Student: What surface of the target does this binder cover?

Tutor: The target is a nuclear transport factor 2 family protein from Cyanophyceae. The binder, a nanobody, covers a patch where a helix meets strands, along with neighbouring loops and the chain's tail. Every structure and outcome here reflects a model's prediction of the interface, not a laboratory measurement.

Student: These are the sequences, each numbered sequentially, with no antibody numbering scheme.

Target: MSTPFTQDEINTFVADWYKLLDVHAPLESYKPLIADNFVLTVPEFTVEGWEGFKGWYERAIGLFFDEVHEVKSAEIVGTEGDITQVKVVVRWEASRWIPPAATSDRIIMDAYQTWHLTRSAAGTPAFVKYIVDKAEYAEGSATL

Starting nanobody: EVQLVESGGGLVQAGGSLRLSCVASGITSLSFGAAWYRQPPGNERDWVATITRDSTYYADSVKGRFTVSRDNAKNTLYLQMNSLEPEDTATYYCWDVFWQIWGQGTLVTVSS

Predicted complex (target, then binder):
Amino acid sequence: MSTPFTQDEINTFVADWYKLLDVHAPLESYKPLIADNFVLTVPEFTVEGWEGFKGWYERAIGLFFDEVHEVKSAEIVGTEGDITQVKVVVRWEASRWIPPAATSDRIIMDAYQTWHLTRSAAGTPAFVKYIVDKAEYAEGSATL
Amino acid sequence: EVQLVESGGGLVQAGGSLRLSCVASGITSLSFGAAWYRQPPGNERDWVATITRDSTYYADSVKGRFTVSRDNAKNTLYLQMNSLEPEDTATYYCWDVFWQIWGQGTLVTVSS
Repeated sequence: MSTPFTQDEINTFVADWYKLLDVHAPLESYKPLIADNFVLTVPEFTVEGWEGFKGWYERAIGLFFDEVHEVKSAEIVGTEGDITQVKVVVRWEASRWIPPAATSDRIIMDAYQTWHLTRSAAGTPAFVKYIVDKAEYAEGSATL
Repeated sequence: EVQLVESGGGLVQAGGSLRLSCVASGITSLSFGAAWYRQPPGNERDWVATITRDSTYYADSVKGRFTVSRDNAKNTLYLQMNSLEPEDTATYYCWDVFWQIWGQGTLVTVSS
């Protein structure tokens, strides 16, 4: 029986998710969090499934460092079947170095995201969709 | 799979111009940043120019003669090469910052 996620369950998962991202956690930590039909969409591209996530993650942690995510909000906006829809606003800060620059860039932005979550076999959240809808950059930020 | 395909190379006389193109296909977006490199015959691959959303950067040897640009709607990177010199002879490669992939290259030969 699949029960809807509570807001408290979502708040805990959101914090745990961004902690994994901030510490560049090993890929194995993400495996139970990614559903088989996973889709990750950013304004620049879309990747699918575990292999898509793995490819994206390996590139992202190689390019971005000193990452900080500060969750501004994470609200359940609907449930359809076994899918819970969440709107997340998160402040993301990261450094990036693109050769041959003499210094790294700092990115500071608010990311507006739409999450589709389902319960795994263990009853914990797993991503079906991870969508970055838009970014709003702070003054002085490098842009993506 | 992510792929980059260069075109526009060829034989040109010194003082001439060429415009190179690099089209990204698959799930690629050149929006994170992209670069041109070149490999002269018998030499290592040298950096030529980089474009990010905010900035462009050029090797000293090409400043004022080459211009990097892109058209995000076409997922295409360009290199406009003016006032070409025989020392510009090389295979030119595009490179994607995020996915860190290379194209197959396009040969530019500048004759005196």

What happens with Val97→Ile/Phe98→Ala in the binder's CDR3?

Tutor: The modelled interface deteriorates sharply. Val97 originally rests against the target's Ile98, and Phe98 against its Phe45, Trp56, Arg59 and Ala60. The candidate has no reliable placement. Losing the large ring is a plausible cause, but the swaps come together, so neither can be singled out.

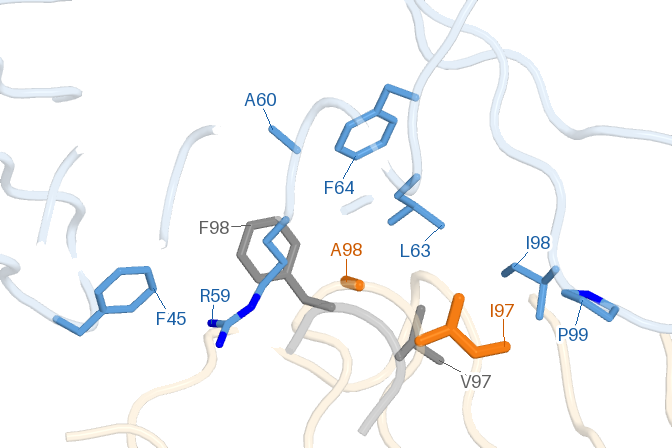
Val97→Ile/Phe98→Ala near target Phe45, Arg59, Ala60 and Ile98, with old side chains gray, new ones orange and target residues blue. Here and below, any dashes link polar atoms that lie close in one sampled model; the text counts only contacts that most of the models share.

Student: What about Asp54→Tyr in CDR2?

Tutor: That is expected to hurt badly. Asp54 hydrogen-bonds to Thr143 in the target's tail, including its backbone, whereas with tyrosine the model cannot settle on a pose. A bulky ring probably cannot reproduce the short carboxylate's bonding geometry.

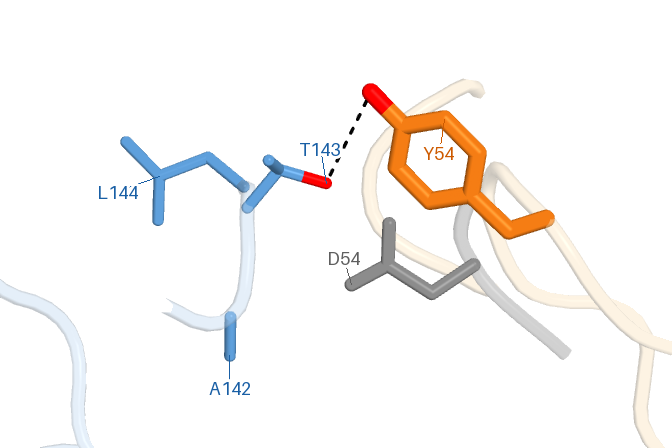
Asp54→Tyr beside target Ala142, Thr143 and Leu144.

Student: And Thr50→Ala/Trp99→Asp?

Tutor: Again the modelled interface deteriorates severely. Thr50 in CDR2 only grazes the target's Ile98, Pro99 and Pro100, but Trp99 in CDR3 spreads over its Phe45, Val47, Gly55, Trp56 and Arg59. No dependable pose remains. Replacing that broad ring with a small charged group seems the likelier culprit, though this pair cannot establish it.

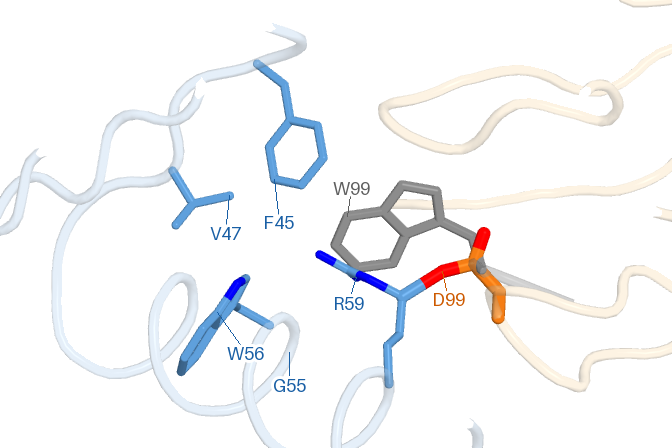
Trp99→Asp with target Phe45, Val47, Gly55, Trp56 and Arg59.

Student: How does Arg53→Thr in CDR2 fare?

Tutor: It is expected to help. Arg53 lies against the target's Thr143 and Leu144 and hydrogen-bonds to the Leu144 backbone. Threonine still touches Leu144 and bonds to Thr143, backbone included. A short hydroxyl-bearing side chain may fit this tail more readily than long, flexible arginine. This becomes the working design.

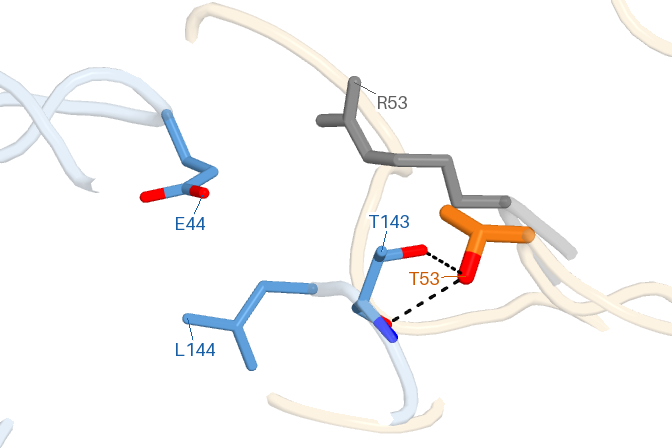
Arg53→Thr beside target Thr143 and Leu144.

Student: From there, what does Phe98→Asp do?

Tutor: The modelled interface deteriorates drastically. In the working design, Phe98 nestles among the target's Phe45, Trp56, Arg59, Ala60 and Leu63; with aspartate, the binder's position is uncertain. Despite the nearby arginine, this pocket seems to favor a broad nonpolar surface over a negative charge.

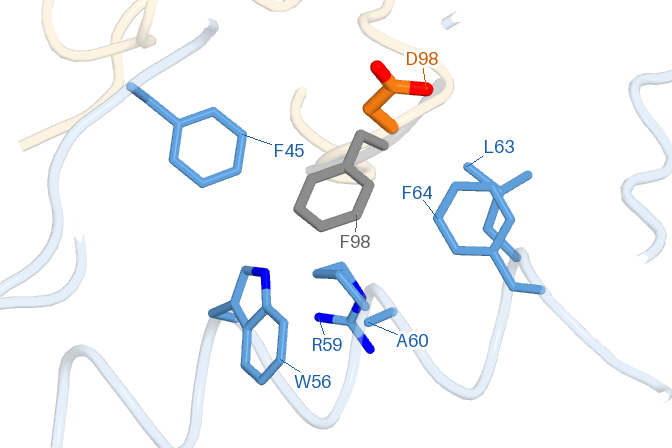
Phe98→Asp laid onto the earlier design's pose, among target Phe45, Trp56, Arg59, Ala60 and Leu63.

Student: And Thr50→Trp?

Tutor: It is expected to hurt greatly. Threonine just brushes the target loop from Ile98 to Pro100, and the tryptophan candidate has no trustworthy pose. Light contact need not mean spare room: the large ring may crowd that loop or the binder's own residues.

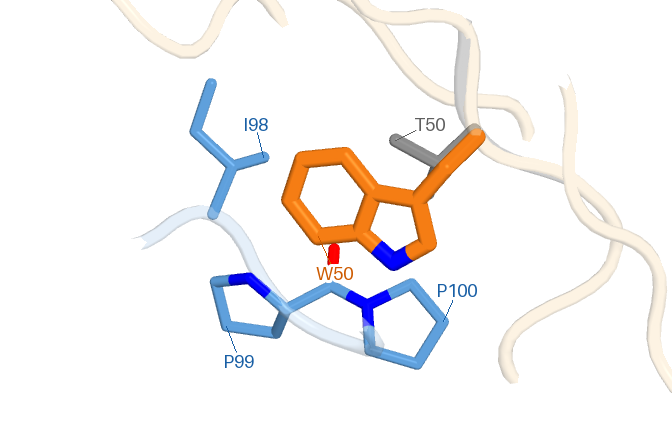
Thr50→Trp laid onto the earlier design's pose, beside target Ile98, Pro99 and Pro100.

Student: What about Ser31→Thr/Thr50→Ile?

Tutor: The modelled interface deteriorates steeply. Position 31 in CDR1 goes from skimming the target's Glu44 and Leu144 to packing against Glu44, and Ile50 now presses on the target's Ile98. Meanwhile, the binder's Tyr57 loses touch with target Pro100. These contacts do not explain so large a decline, and neither swap is isolated.

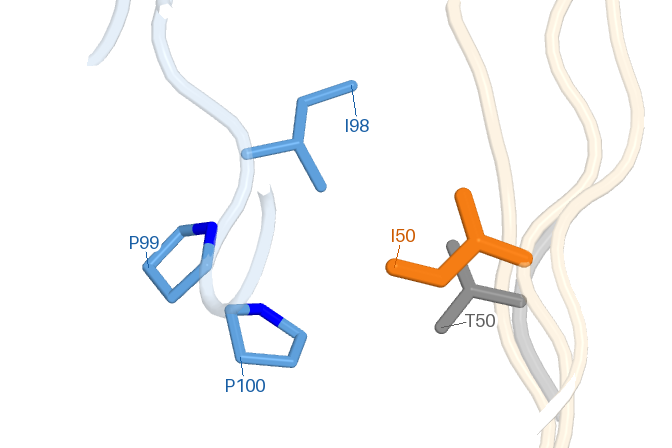
Thr50→Ile beside target Ile98, Pro99 and Pro100.

Student: How about Phe98→Tyr?

Tutor: That is expected to hurt. The ring keeps the target's Phe45, Arg59 and Leu63 but loses Trp56 and Ala60. The binder's Phe32 also trades target Glu44 and Phe45 for Arg96 and Ile98, and its Trp99 loses Val47. The added hydroxyl may sit poorly in the pocket and shift the binder.

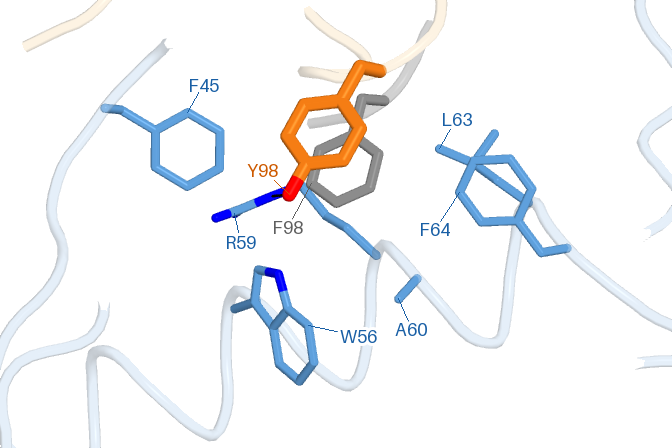
Phe98→Tyr among target Phe45, Trp56, Arg59, Ala60 and Leu63.

Student: And the same substitution in CDR1, Phe32→Tyr?

Tutor: Here the modelled interface improves. Tyrosine preserves phenylalanine's packing against the target's Glu44, Phe45 and Leu144, and adds a hydrogen bond to Glu44. The hydroxyl probably pays off because it finds a polar partner without displacing the ring. Tyr32 joins Thr53 in the working design.

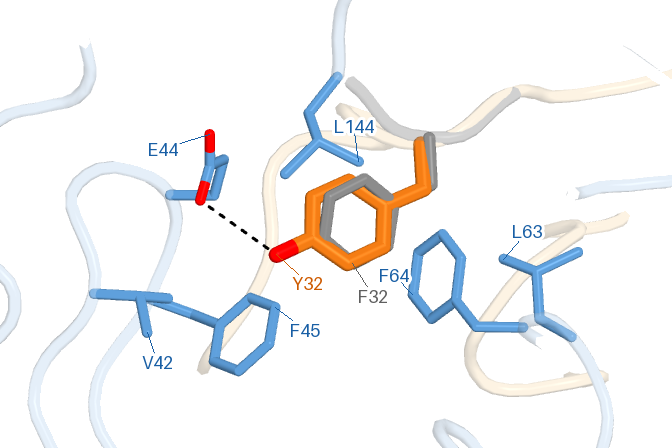
Phe32→Tyr with target Glu44, Phe45 and Leu144.

Student: What comes of Ile27→Gln/Thr53→Ile?

Tutor: The pair is expected to hurt a great deal. Ile27 in CDR1 lightly touches the target from Glu44 to Val47, while Thr53 now sits against target Thr143 and bonds to the Leu144 backbone. The candidate cannot be placed with confidence. Isoleucine lacks the side-chain hydrogen bonding that both arginine and threonine offer, but Gln27 could also be responsible.

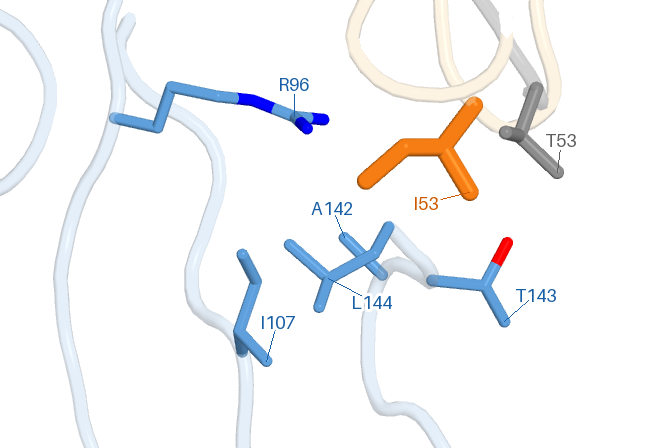
Thr53→Ile near target Ala142, Thr143 and Leu144.

Student: What does Phe98→Tyr do now that Tyr32 is present?

Tutor: The modelled interface deteriorates, this time severely. Phenylalanine fills the pocket of target Phe45, Trp56, Arg59, Ala60 and Leu63, while tyrosine leaves no credible pose. That again suggests an unwelcome hydroxyl, though the contacts do not explain the greater penalty.

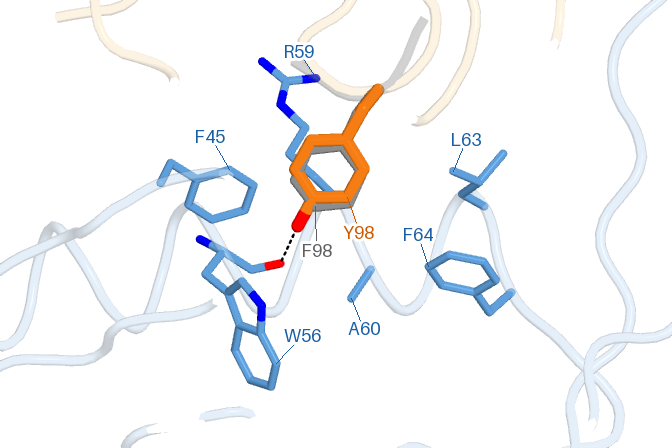
Phe98→Tyr with target Phe45, Trp56, Arg59, Ala60, Leu63 and Phe64.

Student: And Phe98→Trp/Trp99→Phe, exchanging the rings?

Tutor: This is expected to hurt. Trp98 retains all of phenylalanine's partners. Phe99 touches the target's Arg59 and adds a backbone hydrogen bond to it, but gives up Phe45, Val47 and Trp56. The binder's Val97 gains target Leu63, while its Thr52 and Tyr57 lose their hold on the target's Ile98 to Ala101 loop. Reduced coverage at position 99 is a reasonable suspect, though both rings change.

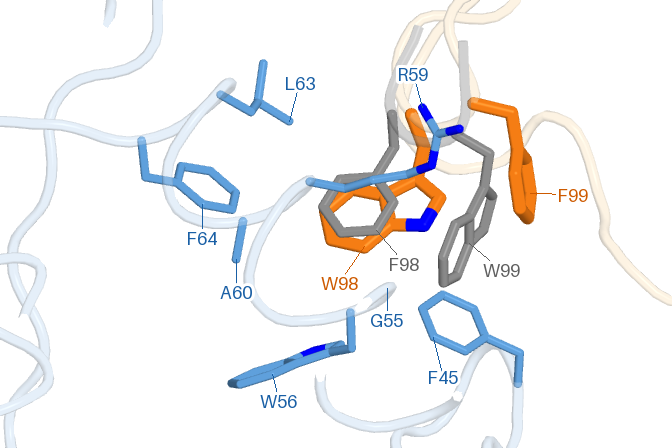
Phe98→Trp/Trp99→Phe against target Phe45, Trp56, Arg59, Ala60 and Leu63.

Student: How does Ser55→Lys/Tyr57→Glu in CDR2 turn out?

Tutor: The modelled interface improves. Ser55 has no consistent partner, whereas lysine reaches the target's Asp105 to form a salt bridge. Tyr57 lies on target Pro100 and Ala101, but glutamate only grazes Ala101. The binder's Val97 gains target Leu63, and its Thr52 loses target Ile98. The charge pairing may outweigh the lost packing, but the credit belongs to the swaps jointly, and both enter the working design.

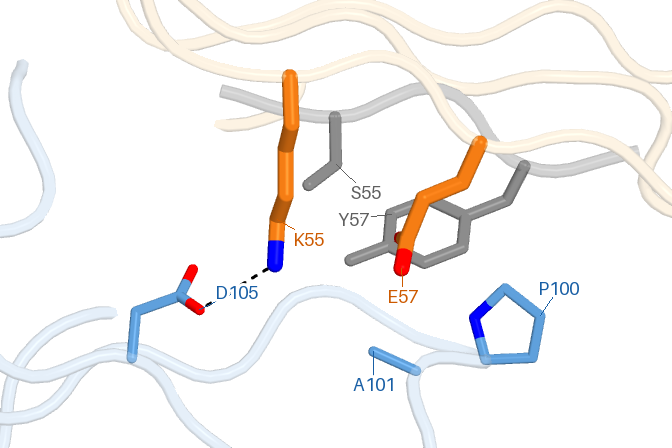
Ser55→Lys/Tyr57→Glu near target Pro100, Ala101 and Asp105.

Student: What about Thr28→Ile in CDR1?

Tutor: The modelled interface is essentially unchanged. Neither side chain keeps a steady contact with the target, which probably explains the indifference, although the binder's Ser31 slips off target Glu44. The working design keeps Thr28.

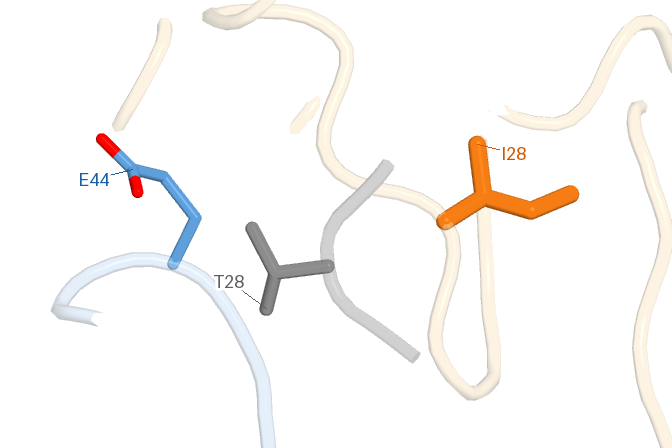
Thr28→Ile with target Glu44.

Student: And Trp99→Ile?

Tutor: It is expected to hurt heavily. Tryptophan spans the target's Phe45, Val47, Trp56 and Arg59; isoleucine keeps only Arg59, though the binder's Phe98 picks up Leu63. Being hydrophobic is apparently not enough. As the phenylalanine candidate also suggests, this site seems to need tryptophan's breadth.

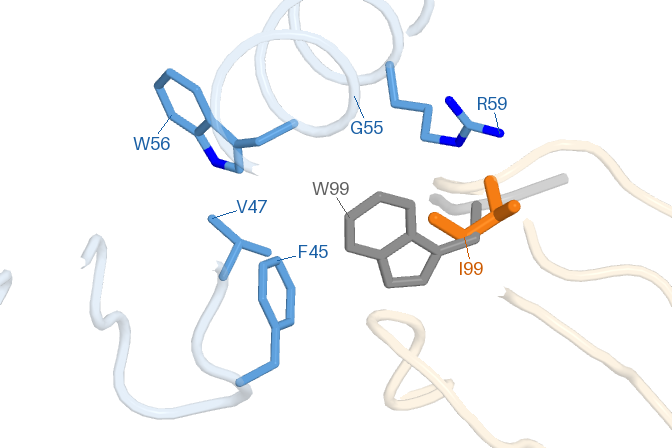
Trp99→Ile with target Phe45, Val47, Trp56 and Arg59.

Student: What happens with Asp54→Val?

Tutor: The modelled interface deteriorates dramatically. Asp54 here rests against the target's Ala142 and bonds to the Thr143 backbone, and with valine no pose is convincing. Since both compact valine and bulky tyrosine fare badly, aspartate's hydrogen bonding probably matters beyond its size.

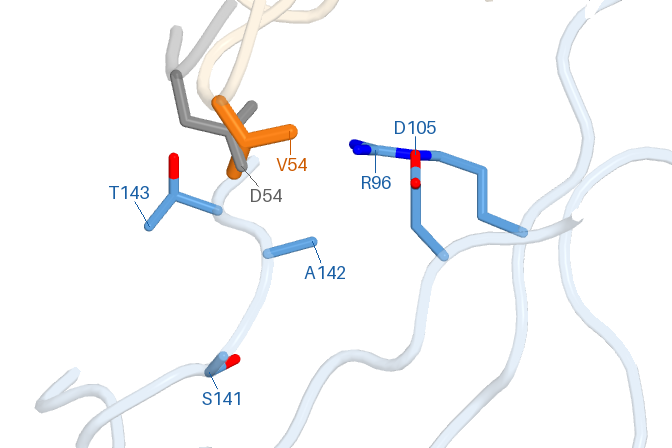
Asp54→Val laid onto the earlier design's pose, near target Ser141, Ala142 and Thr143.

Student: And Phe98→Trp by itself?

Tutor: It is expected to make no real difference. Tryptophan keeps the target's Phe45, Trp56, Arg59 and Ala60 and adds Leu63, but the binder's Trp99 loses Val47 and Trp56, perhaps cancelling the gain. The pocket seems to accept a larger ring, which points further toward Phe99 as the problem in the earlier exchange. Phe98 stays.

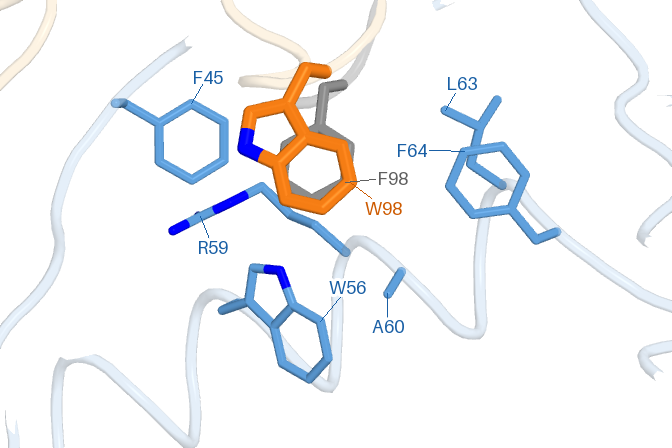
Phe98→Trp among target Phe45, Trp56, Arg59, Ala60 and Leu63.

Student: Which design is best overall?

Tutor: The working design carrying Phe32→Tyr/Arg53→Thr/Ser55→Lys/Tyr57→Glu. Its modelled interface improves greatly on the start and is predicted with confidence, though whether it really binds is unknown.

Final nanobody: EVQLVESGGGLVQAGGSLRLSCVASGITSLSYGAAWYRQPPGNERDWVATITTDKTEYADSVKGRFTVSRDNAKNTLYLQMNSLEPEDTATYYCWDVFWQIWGQGTLVTVSS

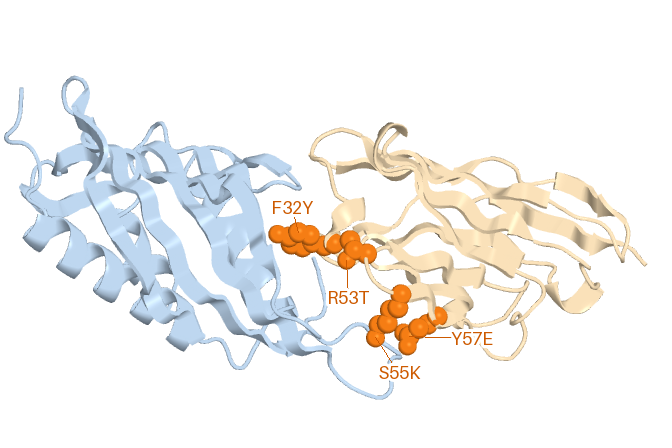
The whole final complex, with the target pale blue, the binder pale orange and side chains that differ from the start as orange spheres.

Student: So what does this target want from a binder?

Tutor: The predictions favor broad aromatic side chains in CDR3 against the target's Phe45, Trp56 and Arg59: phenylalanine or tryptophan at binder position 98, and tryptophan at 99, which also reaches Val47. In CDR1 they favor tyrosine at 32, packing while bonding to target Glu44. In CDR2 they favor short polar residues, Thr53 and Asp54, bonding to the target's tail at Thr143 and Leu144. Lys55, paired with target Asp105, is supported in company with Glu57. The binder's Trp47 and Val97 add packing against target Pro100 and Ile98, respectively.

The predictions argue against aspartate or tyrosine at binder position 98, smaller side chains at 99, tyrosine or valine at 54, and tryptophan at 50. On this surface, polar groups appear to pay where they meet a partner without disturbing the aromatic packing.